Edits to a nanobody modelled against a bacterial response regulator

Target, a bacterial response regulator or one domain of it: MDGFIHVRLDKSTLMIEPKLPDMPPSVLLVEDEPALREMITMLLEDLGAAVTALATADEGIAMLRLQPWSLVITDVRTPGVSTGLNLAWIARKELPDTDVIVSSGYHPEMSEALPQGIHFLQKPWPLERFIECVKPYLMQDVDQRPAA

Starting nanobody (VHH, 125 residues): QVQLQESGGGLVQPGGSLRLSCAASGFIISVLTMGWFRQAPGKEREFVAASSWITDTTNYADSVKGRFTISTDNAKNTVYLQMNSLNSGDTAVYYCAALNNISTTGIRVSDVKYWGQGTQVTVSS

Predicted complex (target, then binder):
């Protein structure tokens, strides 16, 4: 009884991709505008993410250190001590395997350069552009992530 | 509430040394760039030194390079300025500063987000 049916081409089965991760990808979201924060949270959850949504970069930095994250999405300017740039640089230093998207109405070149490997998403952005930007980072297969 | 509390100022002879401390509360110093500025009588406040844990960099004003050393103790949430080979040109009020800047170069007074109250250093000649 032939086992060569085995696995052969099962790569097609594995290629179907891990449709149900053991843990959903975790996203840390920092957005100070409440309506936008809620909308982004809902979009990310619809894409299968477990979202922790916060209003300030200070809260984000504190939460960043408490668990691993698949993706960090942050505004640059939020109330408090730190900015989303501080958060992005800390994430790059402390969590090198975590992807980071910085979203802002102003390009960082006006004051500070972004860390290498950080993706910038300029506001205002259409929802479709946002979804295209975040989807690759919510997949578990690193080979499909865009180059930063 | 953010507070920066300087200490360690005082009167010192030329050639002497002092160590300034700045205890921070309301934030963790490693998330910001920390620095020292000074203001001599009749002069504008000027940059002295800065340190960024995030980028592992420090920078100094030319007038203090080789004589002053900025350092941090993250466990105590405290920034230090070790001042050696002091001269009369170092007489000033020294201010601890916290900044959102990632880089320690090109720091200006207008970049400072939080100031300490200042501590007087007087080098008697």
């Amino acid at each position: 009884m032939d086992g060569f049916i085995h696995v052969r081409l099962d790569k097609s089965t594995l290629m179907i991709e891990p449709k149900l991760p053991d843990m959903p990808p975790s996203v840390l979201l920092v957005e100070d505008e409440p309506a936008l924060r809620e909308m982004i949270t809902m979009l990310l959850e619809d894409l299968g993410a477990a979202v922790t949504a916060l209003a300030t970069a200070d809260e984000g930095i504190a939460m960043l250190r408490l668990q691993p994250w698949s993706l960090v999405i942050t505004d640059v300017r939020t109330p408090g001590v730190s900015t989303g740039l501080n958060l992005a640089w800390i994430a790059r230093k402390e969590l090198p395997d975590t992807d980071v998207i910085v979203s802002s109405g102003y390009h960082p070149e006006m004051s500070e350069a972004l860390p290498q490997g950080i993706h910038f998403l300029q506001k205002p952005w259409p929802l479709e552009r946002f979804i295209e930007c975040v989807k690759p980072y919510l997949m578990q297969d690193v080979d499909q992530r865009p180059a930063a | 509430q953010v507070q920066l509390q300087e200490s360690g100022g005082g009167l010192v002879q030329p050639g002497g040394s002092l160590r300034l401390s700045c205890a921070a509360s309301g934030f963790i110093i490693s998330v910001l760039t920390m620095g020292w500025f000074r203001q001599a009588p009749g002069k504008e406040r000027e940059f002295v030194a800065a340190s960024s844990w995030i980028t592992d960099t420090t920078n100094y004003a030319d007038s203090v390079k080789g004589r002053f050393t900025i350092s941090t103790d993250n466990a105590k949430n405290t920034v230090y300025l070790q001042m050696n080979s002091l001269n009369s040109g170092d007489t000033a009020v020294y201010y601890c500063a916290a900044l959102n800047n990632i880089s320690t170069t090109g720091i200006r007074v207008s970049d400072v987000k939080y100031w300490g109250q200042g501590t007087q250093v007087t080098v008697s000649s």

The site comprised the target's helical residues Ile61, Arg65, Leu85, Asn86, Trp89, Ile90, Lys93 and Glu94, together with loop residues Gly80 to Thr83 and Ser111 to Ala113. Residues are numbered sequentially along each chain, without an antibody numbering scheme. All structures and binding outcomes described here were computed, and none was measured.

In the starting model, the nanobody's Phe27 and Leu32 (CDR1) and Lys113 and Tyr114 (CDR3) gathered around target Val81. Binder Val31, Ile54, Thr55 and Ile102 covered the largely nonpolar surface of target Ile61, Leu85, Trp89 and Ile90. Binder Asn100 hydrogen-bonded to target Val81 and Asn86, while Trp53 and Asp56 in CDR2 met target Lys93. Each variant was made from, and compared with, the reference, meaning the best design up to that point. All edits were to the binder.

1. Ile102→Leu made predicted affinity fall sharply. In the reference, this CDR3 isoleucine lay against target Leu85, Asn86 and Trp89, whereas the variant could not be placed on the target with confidence. Leucine is equally large and nonpolar but branches one carbon farther from the backbone, which suggests that the position depended on shape as well as hydrophobicity. The starting design remained the reference.

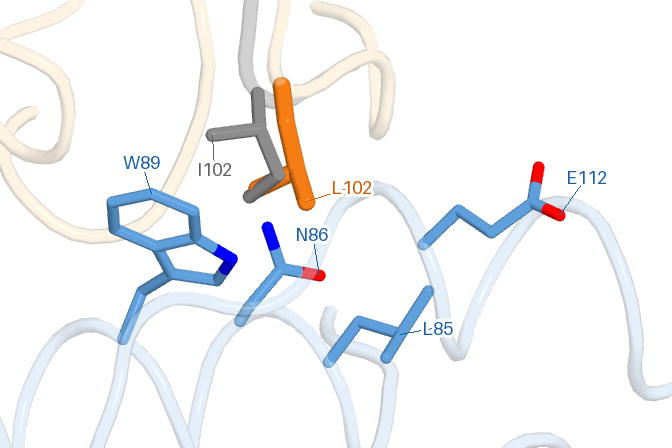
Ile102→Leu beside target Leu85, Asn86, Trp89 and Glu112, with the old side chain in gray, the new one in orange and target residues in blue. In every panel, a dashed line is a polar contact in that particular model; the text counts only contacts that most of the models share.

2. With Ile28→Asp, computed binding went up. The CDR1 isoleucine had only grazed target Arg65, but aspartate formed a salt bridge with it, and binder Ser30 gained a hydrogen bond to the same arginine. The gain plausibly came from giving a positively charged group a complementary partner in place of a hydrocarbon. This variant became the reference.

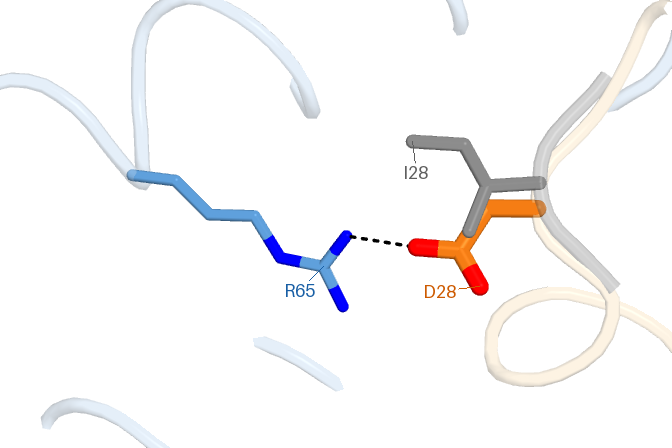
Ile28→Asp and target Arg65.

3. Ile54→Pro gave a variant expected to be a much weaker binder. The CDR2 isoleucine had rested on target Trp89 and Ile90, and after the edit no reliable complex was obtained. Proline restricts the backbone and removes its amide hydrogen, so it may have sat poorly among these particular loop neighbours, although there were no new contacts from which to judge. The edit was not kept.

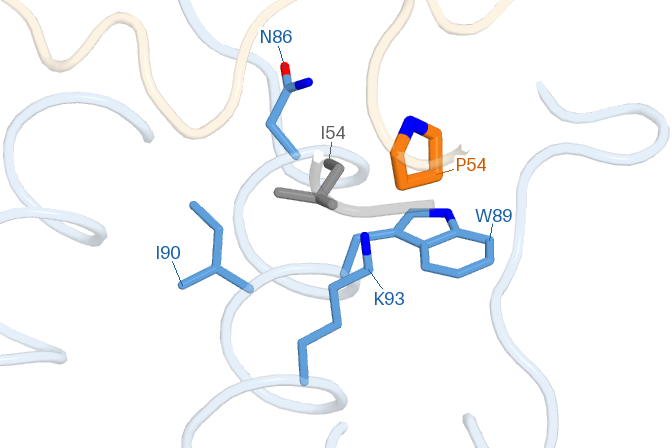
Ile54→Pro with target Asn86, Trp89, Ile90 and Lys93.

4. Ile102→Arg caused a large fall in predicted affinity. The binding arrangement became uncertain once the isoleucine lying on target Leu85, Asn86 and Trp89 was gone. A long, charged side chain is probably a poor match for the leucine and tryptophan surfaces there, even with target Glu112 in the vicinity. Together with variant 1, this pointed to a specific preference for isoleucine, which was retained.

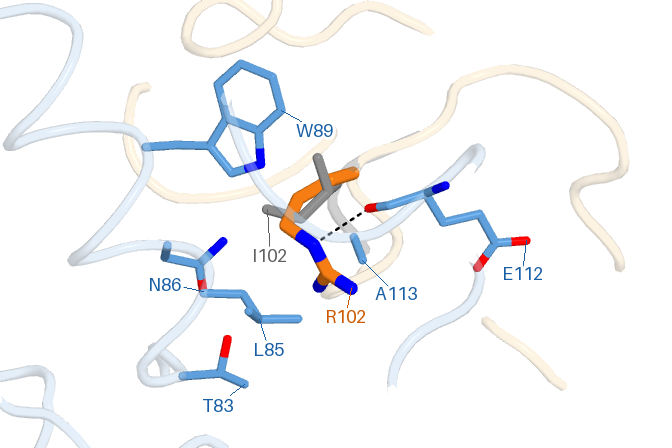
Ile102→Arg with target Thr83, Leu85, Asn86, Trp89, Glu112 and Ala113.

5. Computed binding went down steeply with Leu32→Val. Leucine in CDR1 had been part of the cluster around target Val81, and the valine variant had no well-defined position on the target. Valine is shorter and branches next to the backbone, so it may have been unable to fill the same space despite being nonpolar. The reference was unchanged.

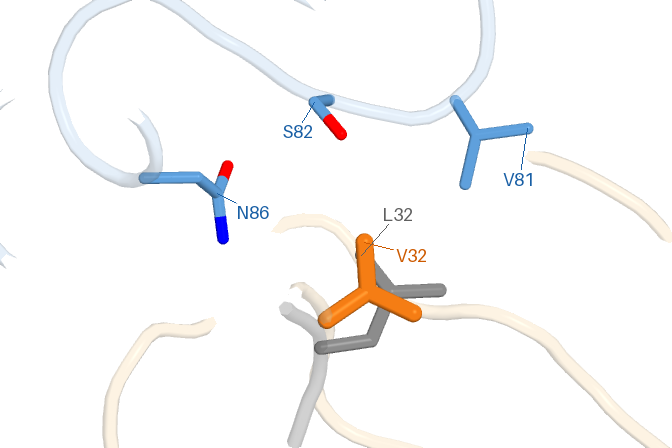
Leu32→Val with target Val81, Ser82 and Asn86.

6. The variant Leu32→Phe + Ile54→Tyr + Asn101→Arg was expected to be a far weaker binder. Previously, Leu32 had contacted target Val81, Ile54 had covered Trp89 and Ile90, and Asn101 in CDR3 had just brushed Glu112. No dependable model of the new complex emerged. The aromatic rings may have crowded the nonpolar contacts, and any attraction between arginine and Glu112 did not rescue the variant. The loss could not be assigned to one edit, and all were discarded.

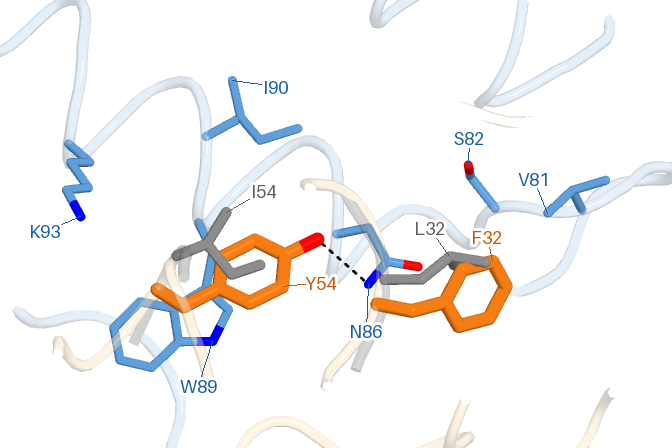
Ile54→Tyr and Leu32→Phe with target Val81, Ser82, Asn86, Trp89, Ile90 and Lys93.

7. Val31→Thr left predicted affinity about the same. Valine in CDR1 had touched target Ile61 and Ile90 and made a backbone hydrogen bond to Asn86, of which threonine kept only the Ile90 contact. The two side chains have nearly the same shape, which may explain the tolerance, though the contacts did not show why the losses cost so little. Val31 stayed in the reference.

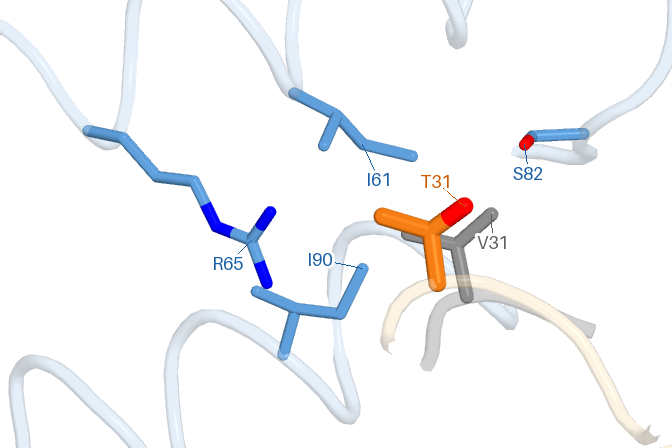
Val31→Thr with target Ile61, Arg65, Ser82 and Ile90.

8. After Lys113→Phe, computed binding was essentially unchanged. Both residues lay against target Val81, while binder Asn100 lost its contact with target Thr83 in the variant. Lysine probably served this CDR3 position through its hydrocarbon stem, a role that a phenyl ring could also fill without net benefit. The edit was not carried forward.

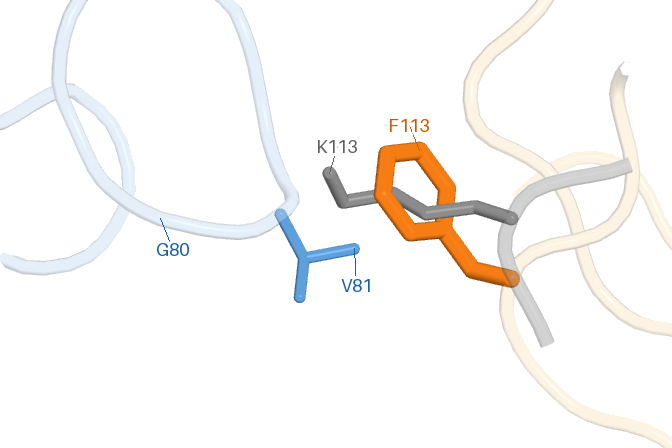
Lys113→Phe with target Gly80 and Val81.

9. Val31→Pro + Leu32→Phe + Asp56→Lys sent predicted affinity far down. In the reference, Val31 had engaged target Ile61, Ile90 and Asn86, and Leu32 had engaged Val81, while Asp56 no longer held the salt bridge to Lys93 seen at the start. The variant could not be positioned reliably. Proline might have distorted CDR1, phenylalanine might have been too bulky, or lysine might have been repelled by target Lys93. These possibilities were not separated, and the reference stood.

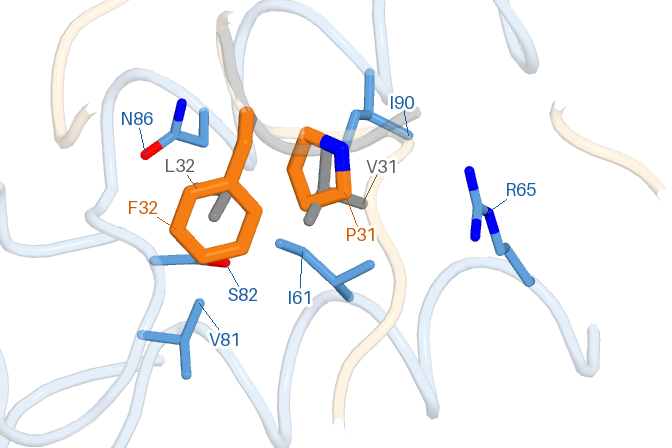
Val31→Pro and Leu32→Phe, with the variant laid onto the earlier design's pose, beside target Ile61, Arg65, Val81, Ser82, Asn86 and Ile90.

10. Tyr114→Phe made no appreciable difference to computed binding. The CDR3 ring lay on target Val81 before and after the edit. Since only the hydroxyl group was removed, the ring appeared to be the useful part of the residue. Tyrosine was retained.

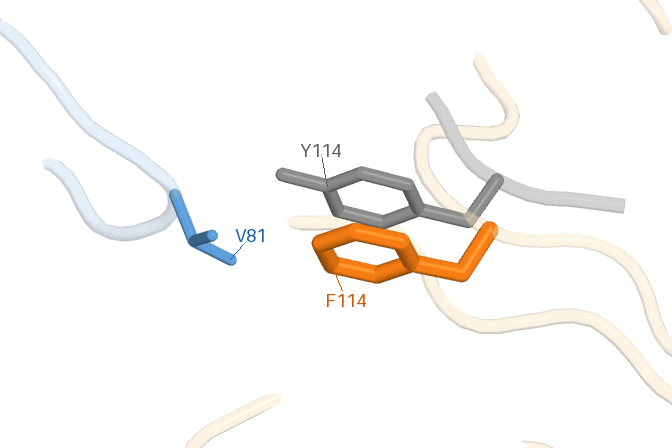
Tyr114→Phe and target Val81.

11. For Ser30→Thr + Leu32→Tyr + Ile102→Tyr, predicted affinity fell heavily. The edits replaced the serine hydrogen-bonded to target Arg65, the leucine on Val81 and the isoleucine on Leu85, Asn86 and Trp89, and left no trustworthy binding arrangement. Positions 32 and 102 had each proved sensitive to a single edit, making the bulky tyrosines the likelier causes, but neither was isolated here. None of the edits was kept.

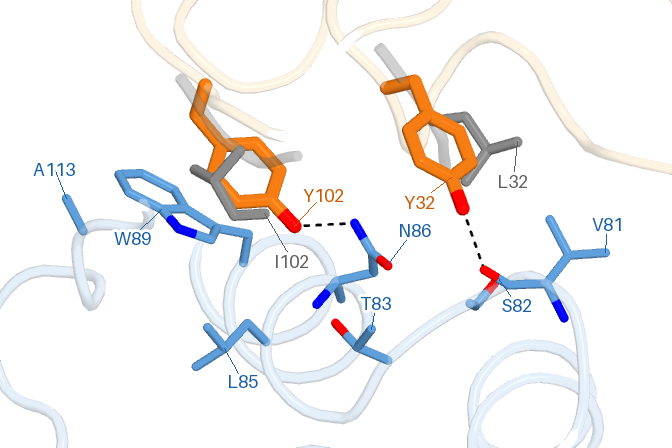
Ile102→Tyr and Leu32→Tyr with target Val81, Ser82, Thr83, Leu85, Asn86, Trp89 and Ala113.

12. Ser30→Asp was expected to give a stronger binder. The serine's hydrogen bond to target Arg65 became a salt bridge, alongside that of binder Asp28. The new CDR1 carboxylate also came close to the like charge of target Glu94, but attraction to the arginine apparently outweighed any repulsion. This variant became the reference.

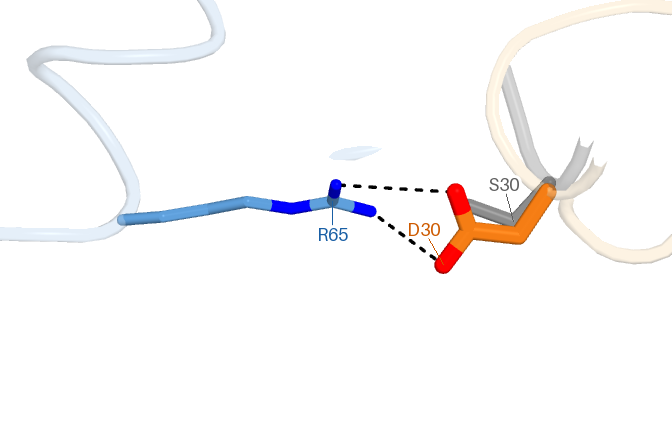
Ser30→Asp and target Arg65.

13. With Asp28→Ala + Val31→Ser + Asn100→Gly, computed binding went down a long way. Ala28 made only glancing contact with target Arg65, where there had been a salt bridge. Ser31 kept the backbone hydrogen bond to target Asn86 and gained a hydrogen bond to Ser82, but no longer lay on Ile61 and Ile90. Asn100 had hydrogen-bonded to the backbone of target Val81, rested on Thr83 and bonded through its own backbone to Asn86, whereas glycine made no lasting contact. Binder Lys113 also left Val81. The smaller side chains probably gave up too much in combination, though their individual shares were unknown. The reference was kept.

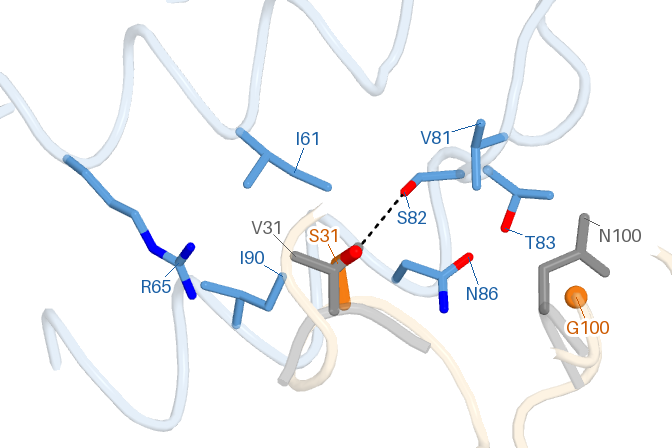
Val31→Ser and Asn100→Gly with target Ile61, Arg65, Val81, Ser82, Thr83, Asn86 and Ile90.

14. With Ser52→Asn + Ile54→Pro + Thr104→Val, predicted affinity rose sharply. Pro54 lay on target Trp89 and Ile90, as isoleucine had, while position 52 in CDR2 and position 104 in CDR3 had no persistent target contact before or after. The contacts therefore did not explain the gain. The same proline had been very unfavorable in variant 3, which lacked Asn52, Val104 and Asp30, so its effect seemed to depend on the surrounding sequence. Asn52 may have supported a loop shape suited to proline, but no edit could be credited alone. All three entered the reference.

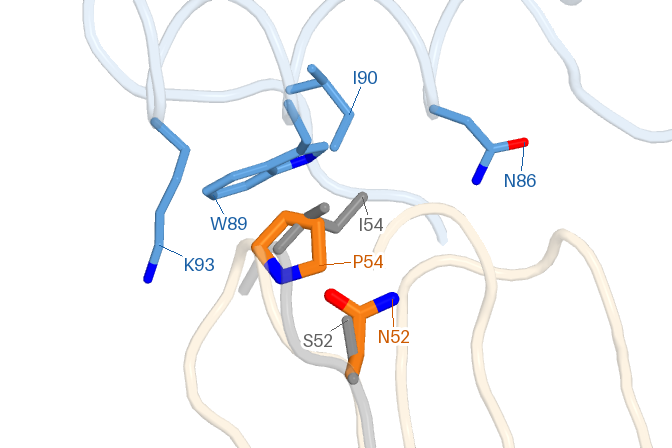
Ile54→Pro and Ser52→Asn with target Asn86, Trp89, Ile90 and Lys93.

15. Tyr114→Asp yielded what was expected to be a weaker binder. Aspartate scarcely reached target Val81, on which the tyrosine had rested, and neighbouring binder Lys113 lost its Val81 contact too. Given that phenylalanine had been tolerated, the likely cause was the exchange of a broad ring for a short, charged group beside a nonpolar residue. The edit was not adopted.

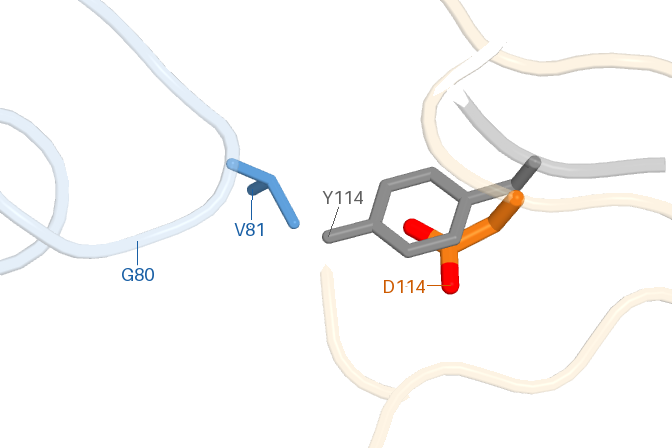
Tyr114→Asp with target Gly80 and Val81.

The best design overall was variant 14, which carried Ile28→Asp + Ser30→Asp + Ser52→Asn + Ile54→Pro + Thr104→Val. Its interface was modelled with confidence, and it was expected to be a much stronger binder than the starting nanobody.

Final sequence: QVQLQESGGGLVQPGGSLRLSCAASGFDIDVLTMGWFRQAPGKEREFVAASNWPTDTTNYADSVKGRFTISTDNAKNTVYLQMNSLNSGDTAVYYCAALNNISVTGIRVSDVKYWGQGTQVTVSS

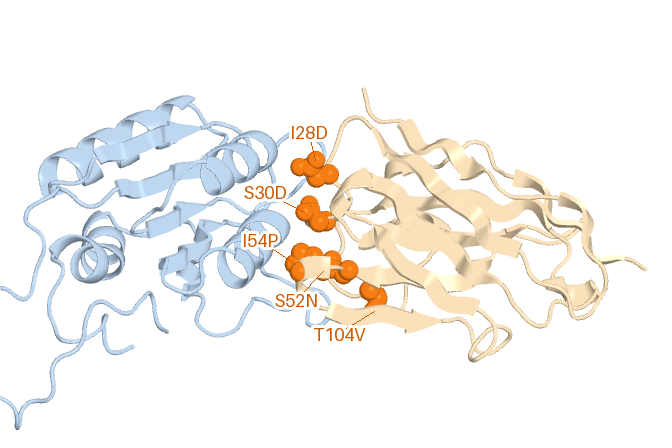
The whole final complex, with the target in pale blue, the binder in pale orange and the side chains that differ from the start as orange spheres.

Against this target, the predictions favored a closely fitted nonpolar interface with acidic residues facing Arg65. Aspartates at binder positions 28 and 30 each raised computed binding. Around target Val81, the preferred residues were leucine at 32 and an aromatic ring at 114, with lysine or phenylalanine serving equally at 113. Target Leu85 and Trp89 were best met by isoleucine at 102, and Ile90 by valine or threonine at 31. Binder Phe27, Trp53 and Thr55 also contributed contacts but were never varied, and the hydrogen-bonding Asn100 was replaced only in an unfavorable combination. At 54, over target Trp89 and Ile90, proline was favored only in the design that also had Asp30, Asn52 and Val104. The predictions argued against even conservative replacement of Leu32 or Ile102, against aspartate at 114, and against shrinking the side chains at 28, 31 and 100 together.